A phenylalanine near the end of the target chain set the character of this site: it lay on an exposed strand, with other aromatic residues close by in the sequence, and much of the binder gathered around it. The target was KWG Leptospira from Moraxella lacunata, possibly a single domain of the full protein. The binder was a small five-stranded protein. Structures and binding outcomes alike were computed, never measured, so whether any of these designs really binds is unknown.

Target sequence: MMKTLIKPLMLALSLLPLSALGCEMPEMSEYDTVSCLVDDLAKVAKNNKWGFAHKNGKQIIPIQYDDVLDFKEGLVGVSQNGKWGYIDKTGKMIIPIQYDFAFNFL

Starting binder: QILVFDKEDASKPEPFKDFDPDTYPSEDYIRKNGKKIPIRIIGQEGNTAYVRISGDDDQIYPFKVLQ

That phenylalanine was Phe103. In the starting model, the binder's first strand paired with the target strand through backbone hydrogen bonds: Gln1 with Phe105, Leu3 with Phe103, and Phe5 with Asp100 and Phe101. Behind it, Ile30, Ile39, Ile41, Val51, Ile53 and Phe63 of the binder covered Phe101 and Phe103. At one edge, the binder's Arg31 formed a salt bridge with the target's Asp67 and lay against Trp84. At another, Ile2 and Leu66 met Ile95. Each step below changed a few binder residues in the best design so far.

### Step 1: Q1M/L3T/I39T

Logged Q1M/L3T/I39T. Predicted affinity for the target: worsened. The best design so far stayed the starting one. Gln1 and Leu3 had paired with the target's backbone while resting on Phe105 and, for Leu3, Phe103 as well; Ile39 had also covered Phe103. The new model was too uncertain to show what replaced those contacts. A likely factor was that threonine, smaller and more polar than leucine or isoleucine, offered less greasy surface to Phe103, but the three mutations were not separated.

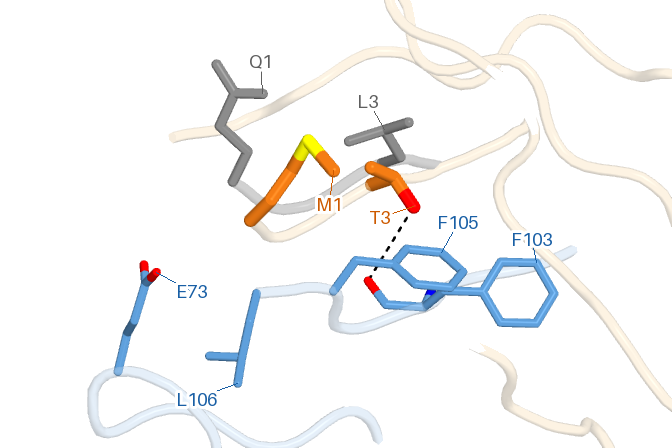
Close-up of L3T and Q1M, with the old side chains in gray, the new ones in orange and the target's Glu73, Phe103, Phe105 and Leu106 in blue. Here and below, any dashes link polar atoms that lie close in one sampled model; the text goes by what most predictions agree on, which may be fewer bonds.

### Step 2: I2V/R31K/K32V

Predicted binding to the target after I2V/R31K/K32V: unchanged, tentatively. The best design so far was kept. Val2 still touched the target's Tyr86 and Ile95. Lys31 kept the salt bridge with Asp67 and the contacts with Leu69 and Trp84, and its side chain added a hydrogen bond to the backbone of Val68, though it also sat near the like-charged Lys43 of the target. Val32 now rested on Phe101, which Lys32 had only brushed. The likely reading is that these swaps preserved the chemistry each spot already had or needed.

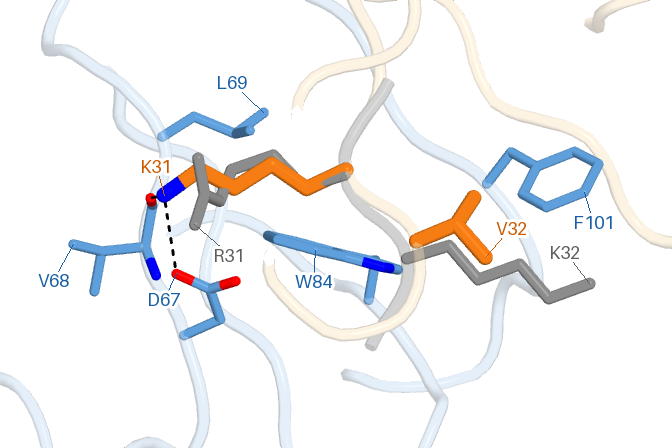
Close-up of R31K and K32V beside the target's Asp67, Val68, Leu69, Trp84 and Phe101.

### Step 3: Q1D/I53V/F63Y

The thing to know about Q1D/I53V/F63Y is that it was predicted to weaken the interaction with the target. The mutations were not carried forward. Gln1 had paired with Phe105, Ile53 had covered Phe101, and Phe63 had filled space against Phe101 and Phe103. No reliable contacts could be read for the replacements. Tyrosine's added hydroxyl may have suited that greasy pocket poorly, but Asp1 and the smaller Val53 arrived with it, so the blame cannot be assigned.

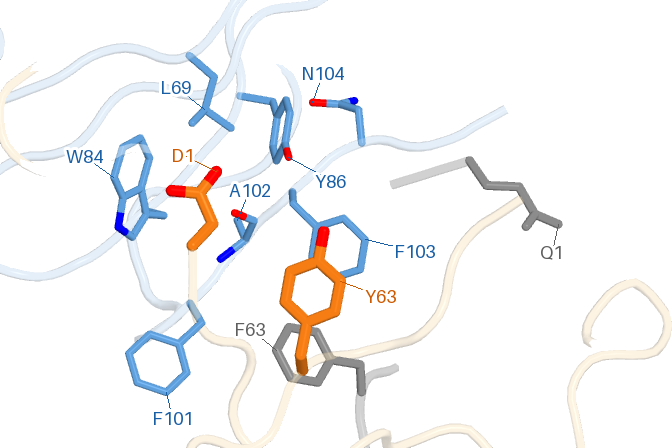
Close-up of Q1D and F63Y, laid onto the earlier design's pose, with the target's Leu69, Trp84, Tyr86, Phe101, Ala102, Phe103 and Asn104.

### Step 4: G34R/I39Y/Q44Y

Logged G34R/I39Y/Q44Y. Predicted affinity for the target: worsened. The best design so far remained the start. Gly34 had sat at the fringe, just grazing the target's Asp67, and Gln44 had made no lasting contact. Ile39 was the one with a real role, covering Phe103. The modelled complex lost its certainty, so the new contacts are unknown. Tyrosine's bulk at position 39 may have been too much for a space that isoleucine had filled. An arginine near Asp67 looks attractive on charge alone, yet it did not rescue this combination.

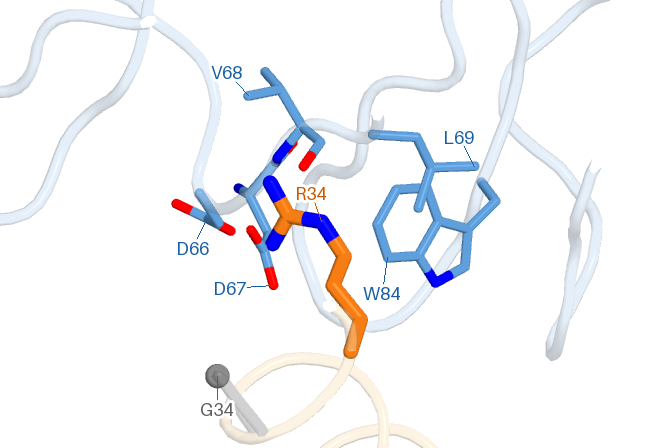
Close-up of G34R, laid onto the earlier design's pose, with the target's Asp66, Asp67, Val68, Leu69 and Trp84.

### Step 5: F5V/D6N/K32W

Predicted binding to the target after F5V/D6N/K32W: reduced, tentatively. The mutations were dropped. Phe5 had paired with the backbone of Asp100 and Phe101 and laid its ring on Phe101. Asp6 had touched Tyr99 despite lying near the like-charged Asp100, and Lys32 had scarcely met Phe101. The new arrangement was not predicted with confidence. One plausible cause was the loss of an aromatic ring at position 5, since valine is much smaller; the other two mutations may have contributed.

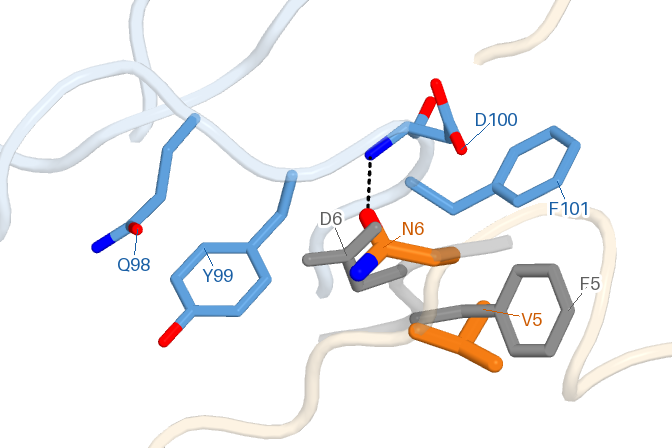
Close-up of F5V and D6N beside the target's Gln98, Tyr99, Asp100 and Phe101.

### Step 6: Q1S/F5Y/R31K

The thing to know about Q1S/F5Y/R31K is that it was predicted to strengthen the interaction with the target. It became the best design so far. Ser1 kept the backbone pairing with Phe105, and Tyr5 kept both its pairing with Asp100 and Phe101 and its ring contact with Phe101. Lys31 held Asp67 and bonded to the backbone of Val68, again close to the target's Lys43. Those same lysine contacts had brought no clear gain in step 2, so the contacts do not explain the improvement.

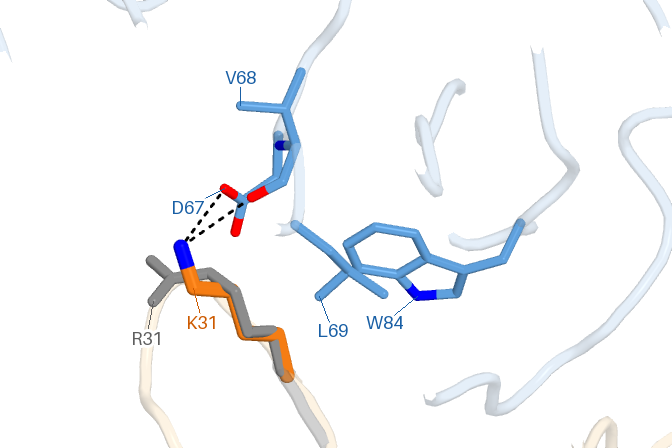
Close-up of R31K beside the target's Asp67, Val68, Leu69 and Trp84.

### Step 7: I2V/P21D/K32V

Logged I2V/P21D/K32V. Predicted affinity for the target: improved. All three mutations were carried forward. Val2 stayed on Tyr86 but no longer reached Ile95 in this model. Position 21 made no steady contact before or after. Val32 settled on Phe101, where Lys32 had barely reached, and the binder's Leu66 gained contact with Tyr99. A greasy side chain facing Phe101 is a reasonable source of the gain, though the mutations were not tested apart.

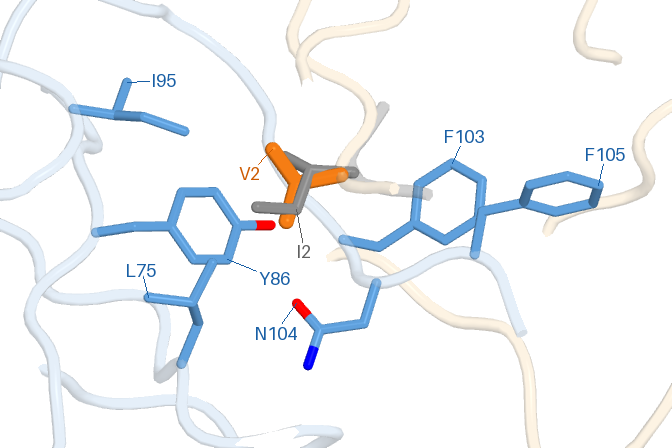
Close-up of I2V beside the target's Leu75, Tyr86, Ile95, Phe103, Asn104 and Phe105.

### Step 8: Y29F/I39V/E45D

Predicted binding to the target after Y29F/I39V/E45D: improved, tentatively. This became the best design so far. Tyr29 had made a hydrogen bond to the target's Asp70; Phe29 gave that up and only skimmed Leu69, Ala102 and Phe103. Val39 still covered Phe103, and position 45 touched nothing steadily. Nearby, the backbone of Lys31 gained a hydrogen bond to Trp84, and its side chain was no longer close to Lys43. Less crowding of like charges may have helped, but which mutation brought that about is unclear.

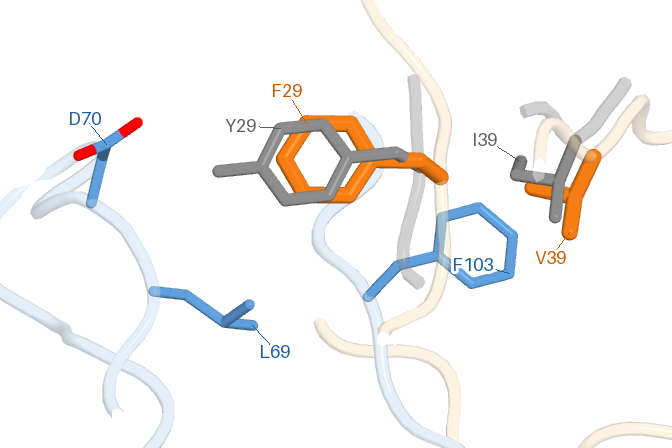
Close-up of Y29F and I39V beside the target's Leu69, Asp70 and Phe103.

### Step 9: D28K/L66E

The thing to know about D28K/L66E is that it was predicted to weaken the interaction with the target severely. The best design so far was unchanged. Asp28 had rested against Phe103, and Leu66 had covered Ile95. Neither new side chain could be placed with confidence. Glutamate puts a charge where leucine had met a greasy isoleucine, a probable mismatch, while D28K reversed a charge at the same time.

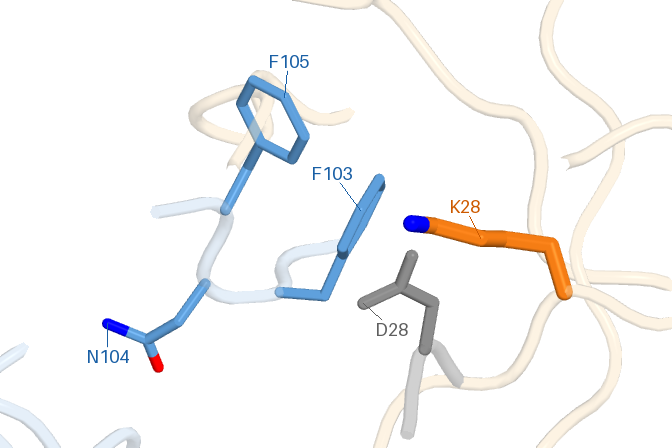
Close-up of D28K, laid onto the earlier design's pose, with the target's Phe103, Asn104 and Phe105.

### Step 10: D28E/V39N/I41V

Logged D28E/V39N/I41V. Predicted affinity for the target: much worsened. None of it was kept. Here the contacts survived: Glu28 touched Phe103 and also Phe105, Asn39 remained on Phe103, and Val41 stayed on both phenylalanines. Touching, then, was not enough. The polar side chain of asparagine probably suited Phe103 less well than valine had, although the other two mutations could share the cost.

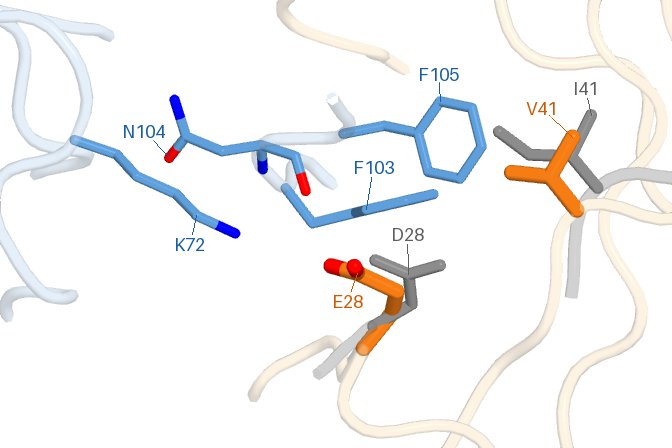
Close-up of D28E and I41V beside the target's Lys72, Phe103, Asn104 and Phe105.

### Step 11: I30M/I41Y

Predicted binding to the target after I30M/I41Y: greatly reduced, tentatively. The best design so far stood. Ile30 had bridged Phe101 and Phe103, but Met30 touched only Phe101. Ile41 had covered Phe103 and Phe105, but Tyr41 kept only Phe105. The binder's Tyr61 also came away from Phe101. Thinner cover over Phe103 is the likeliest reason, with both mutations involved.

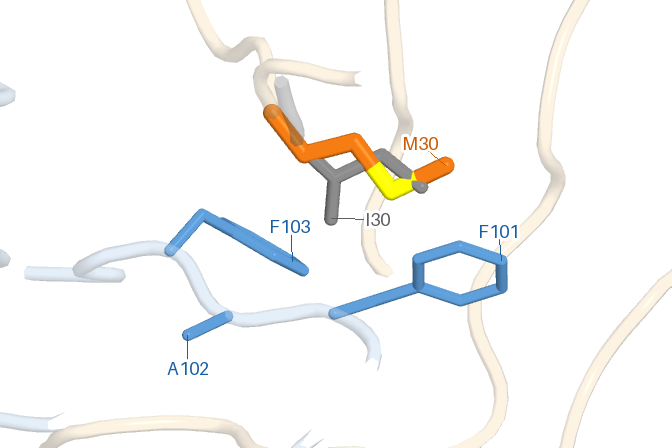
Close-up of I30M beside the target's Phe101, Ala102 and Phe103.

### Step 12: S1Y/D6V/D28N

The thing to know about S1Y/D6V/D28N is that it was predicted to weaken the interaction with the target badly. It was set aside. Ser1 had paired with the backbone of Phe105, Asp6 had touched Tyr99 beside Asp100, and Asp28 had lain on Phe103. The model of the new complex was too unsure to compare. D6V removed a like charge from near Asp100, which might have been expected to help, so the earlier contacts alone do not explain the size of the drop.

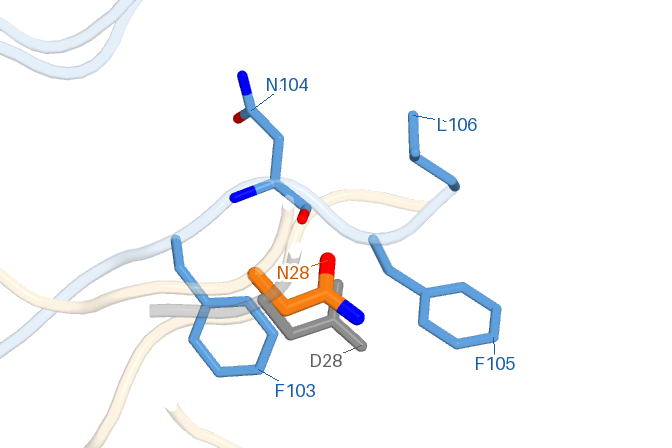
Close-up of D28N beside the target's Phe103, Asn104, Phe105 and Leu106.

### Step 13: L3P/E8Y/K31R

Logged L3P/E8Y/K31R. Predicted affinity for the target: much worsened. The design from step 8 was still the best so far. Leu3 had paired with Phe103 through its backbone, Glu8 had only grazed Asp100, and Lys31 had joined Asp67, Val68 and Trp84. Their replacements had no dependable placement. Proline fits poorly in a paired strand, which makes L3P a strong suspect. Arginine had served at position 31 in the starting design, so K31R is not an obvious culprit.

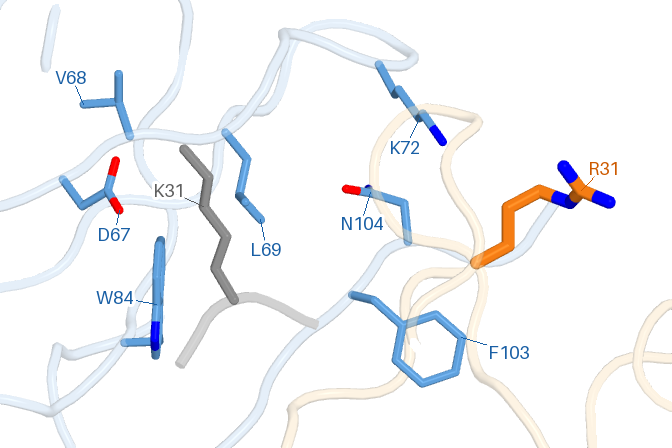
Close-up of K31R, laid onto the earlier design's pose, with the target's Asp67, Val68, Leu69, Lys72, Trp84, Phe103 and Asn104.

### Step 14: I30F/F63L/L66M

Predicted binding to the target after I30F/F63L/L66M: greatly reduced, tentatively. The mutations were not retained. Ile30 and Phe63 had both covered Phe101 and Phe103, while Leu66 had met Ile95. All three replacements were greasy, yet the model no longer gave a trustworthy interface. Greasiness alone was evidently not sufficient; changed size and shape probably upset the fit, with no way to single out one position.

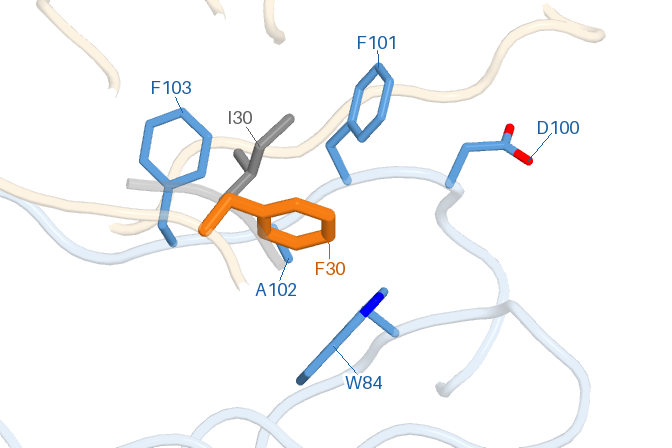
Close-up of I30F beside the target's Trp84, Asp100, Phe101, Ala102 and Phe103.

### Step 15: F29W/I53L

The thing to know about F29W/I53L is that it was predicted to weaken the interaction with the target. The best design so far did not change. Trp29 rested more firmly on Leu69 than Phe29 had, but lost the light touches on Ala102 and Phe103. Leu53 still covered Phe101, as Ile53 had. These contacts do not account for the decline.

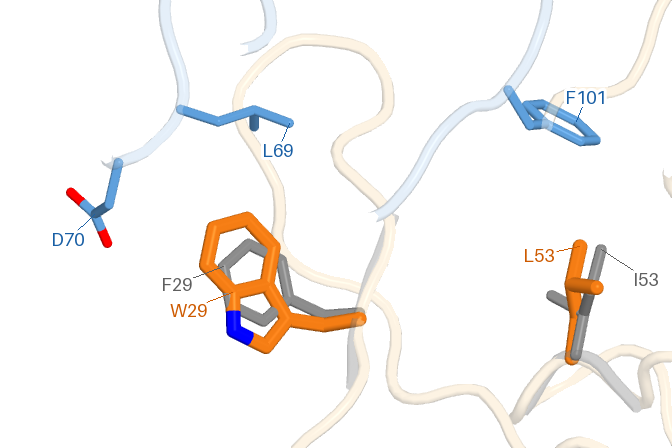
Close-up of F29W and I53L beside the target's Leu69, Asp70 and Phe101.

### Step 16: V2I/I60V

Logged V2I/I60V. Predicted affinity for the target: improved. Both mutations were carried forward, returning position 2 to its original isoleucine. Val2 and Ile2 alike touched Tyr86 and Ile95, position 60 had no steady contact either way, and Asp28 lost its contact with Phe103. Isoleucine's extra bulk may have filled the space by Ile95 better, but the listed contacts do not prove it, and I60V could have played a part.

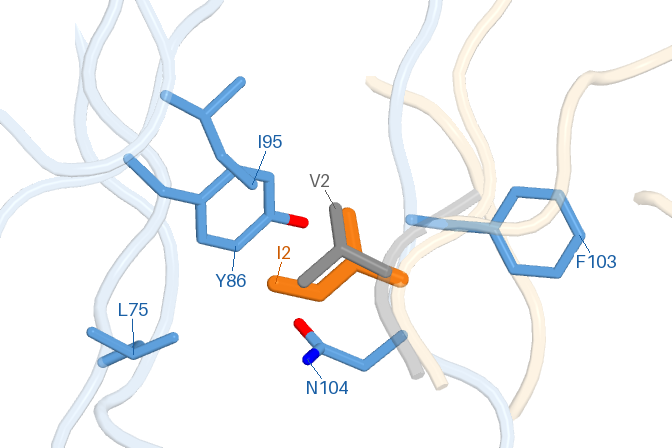
Close-up of V2I beside the target's Leu75, Tyr86, Ile95, Phe103 and Asn104.

### Step 17: S1N/K7R/I30L

Predicted binding to the target after S1N/K7R/I30L: greatly reduced, tentatively. The best design so far was kept. Asn1 preserved the pairing with Phe105, and Leu30 still covered Phe101 and Phe103. Arg7 kept its backbone bond to Asp100 and added a salt bridge with it. Even so, Asp6 lost Tyr99 and Tyr61 lost Phe101. The added charge pairing apparently did not make up for the disturbed aromatic contacts.

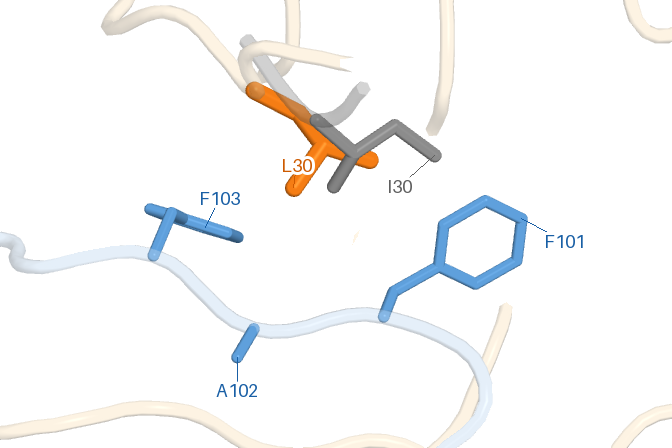
Close-up of I30L beside the target's Phe101, Ala102 and Phe103.

### The best design

The design from step 16 was the overall best, predicted to bind far better than the start, with a confidently modelled interface.

Final binder: SILVYDKEDASKPEPFKDFDDDTYPSEDFIKVNGKKIPVRIIGQDGNTAYVRISGDDDQVYPFKVLQ

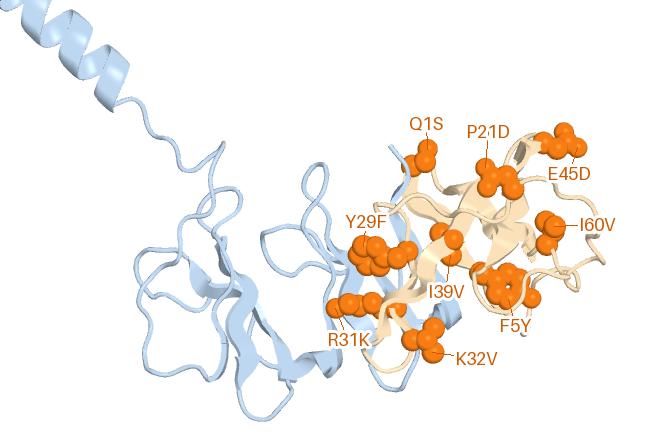
The whole final complex, with the target in pale blue, the binder in pale orange and the side chains that differ from the start as orange spheres.

### What this target wants from a binder

The predictions favored a first strand that pairs with the target's backbone from Asp100 to Phe105. Position 1 worked as glutamine or serine, position 3 as leucine, and position 5 as an aromatic residue, with tyrosine in the best design. Proline at position 3 is best avoided.

Over Phe101 and Phe103, they favored isoleucine at 30, 41 and 53, valine at 32, isoleucine or valine at 39, and phenylalanine at 63. Close substitutes at 30, 53 and 63 appeared only in losing combinations, even when greasy, so shape seems to matter, though no single swap was isolated. Polar or bulky residues at 39 also fared poorly in company.

At the edges, a positive residue at 31 suited Asp67, and lysine served in the best design. Isoleucine at 2 and leucine at 66 suited the greasy surface at Ile95, where a charge is a poor prospect. Aspartate at 6 and 28 and lysine at 7 were safest left alone, for reasons the contacts do not settle. Above all, an added contact or salt bridge did not ensure a better prediction: preserving the fit around the aromatic strand came first.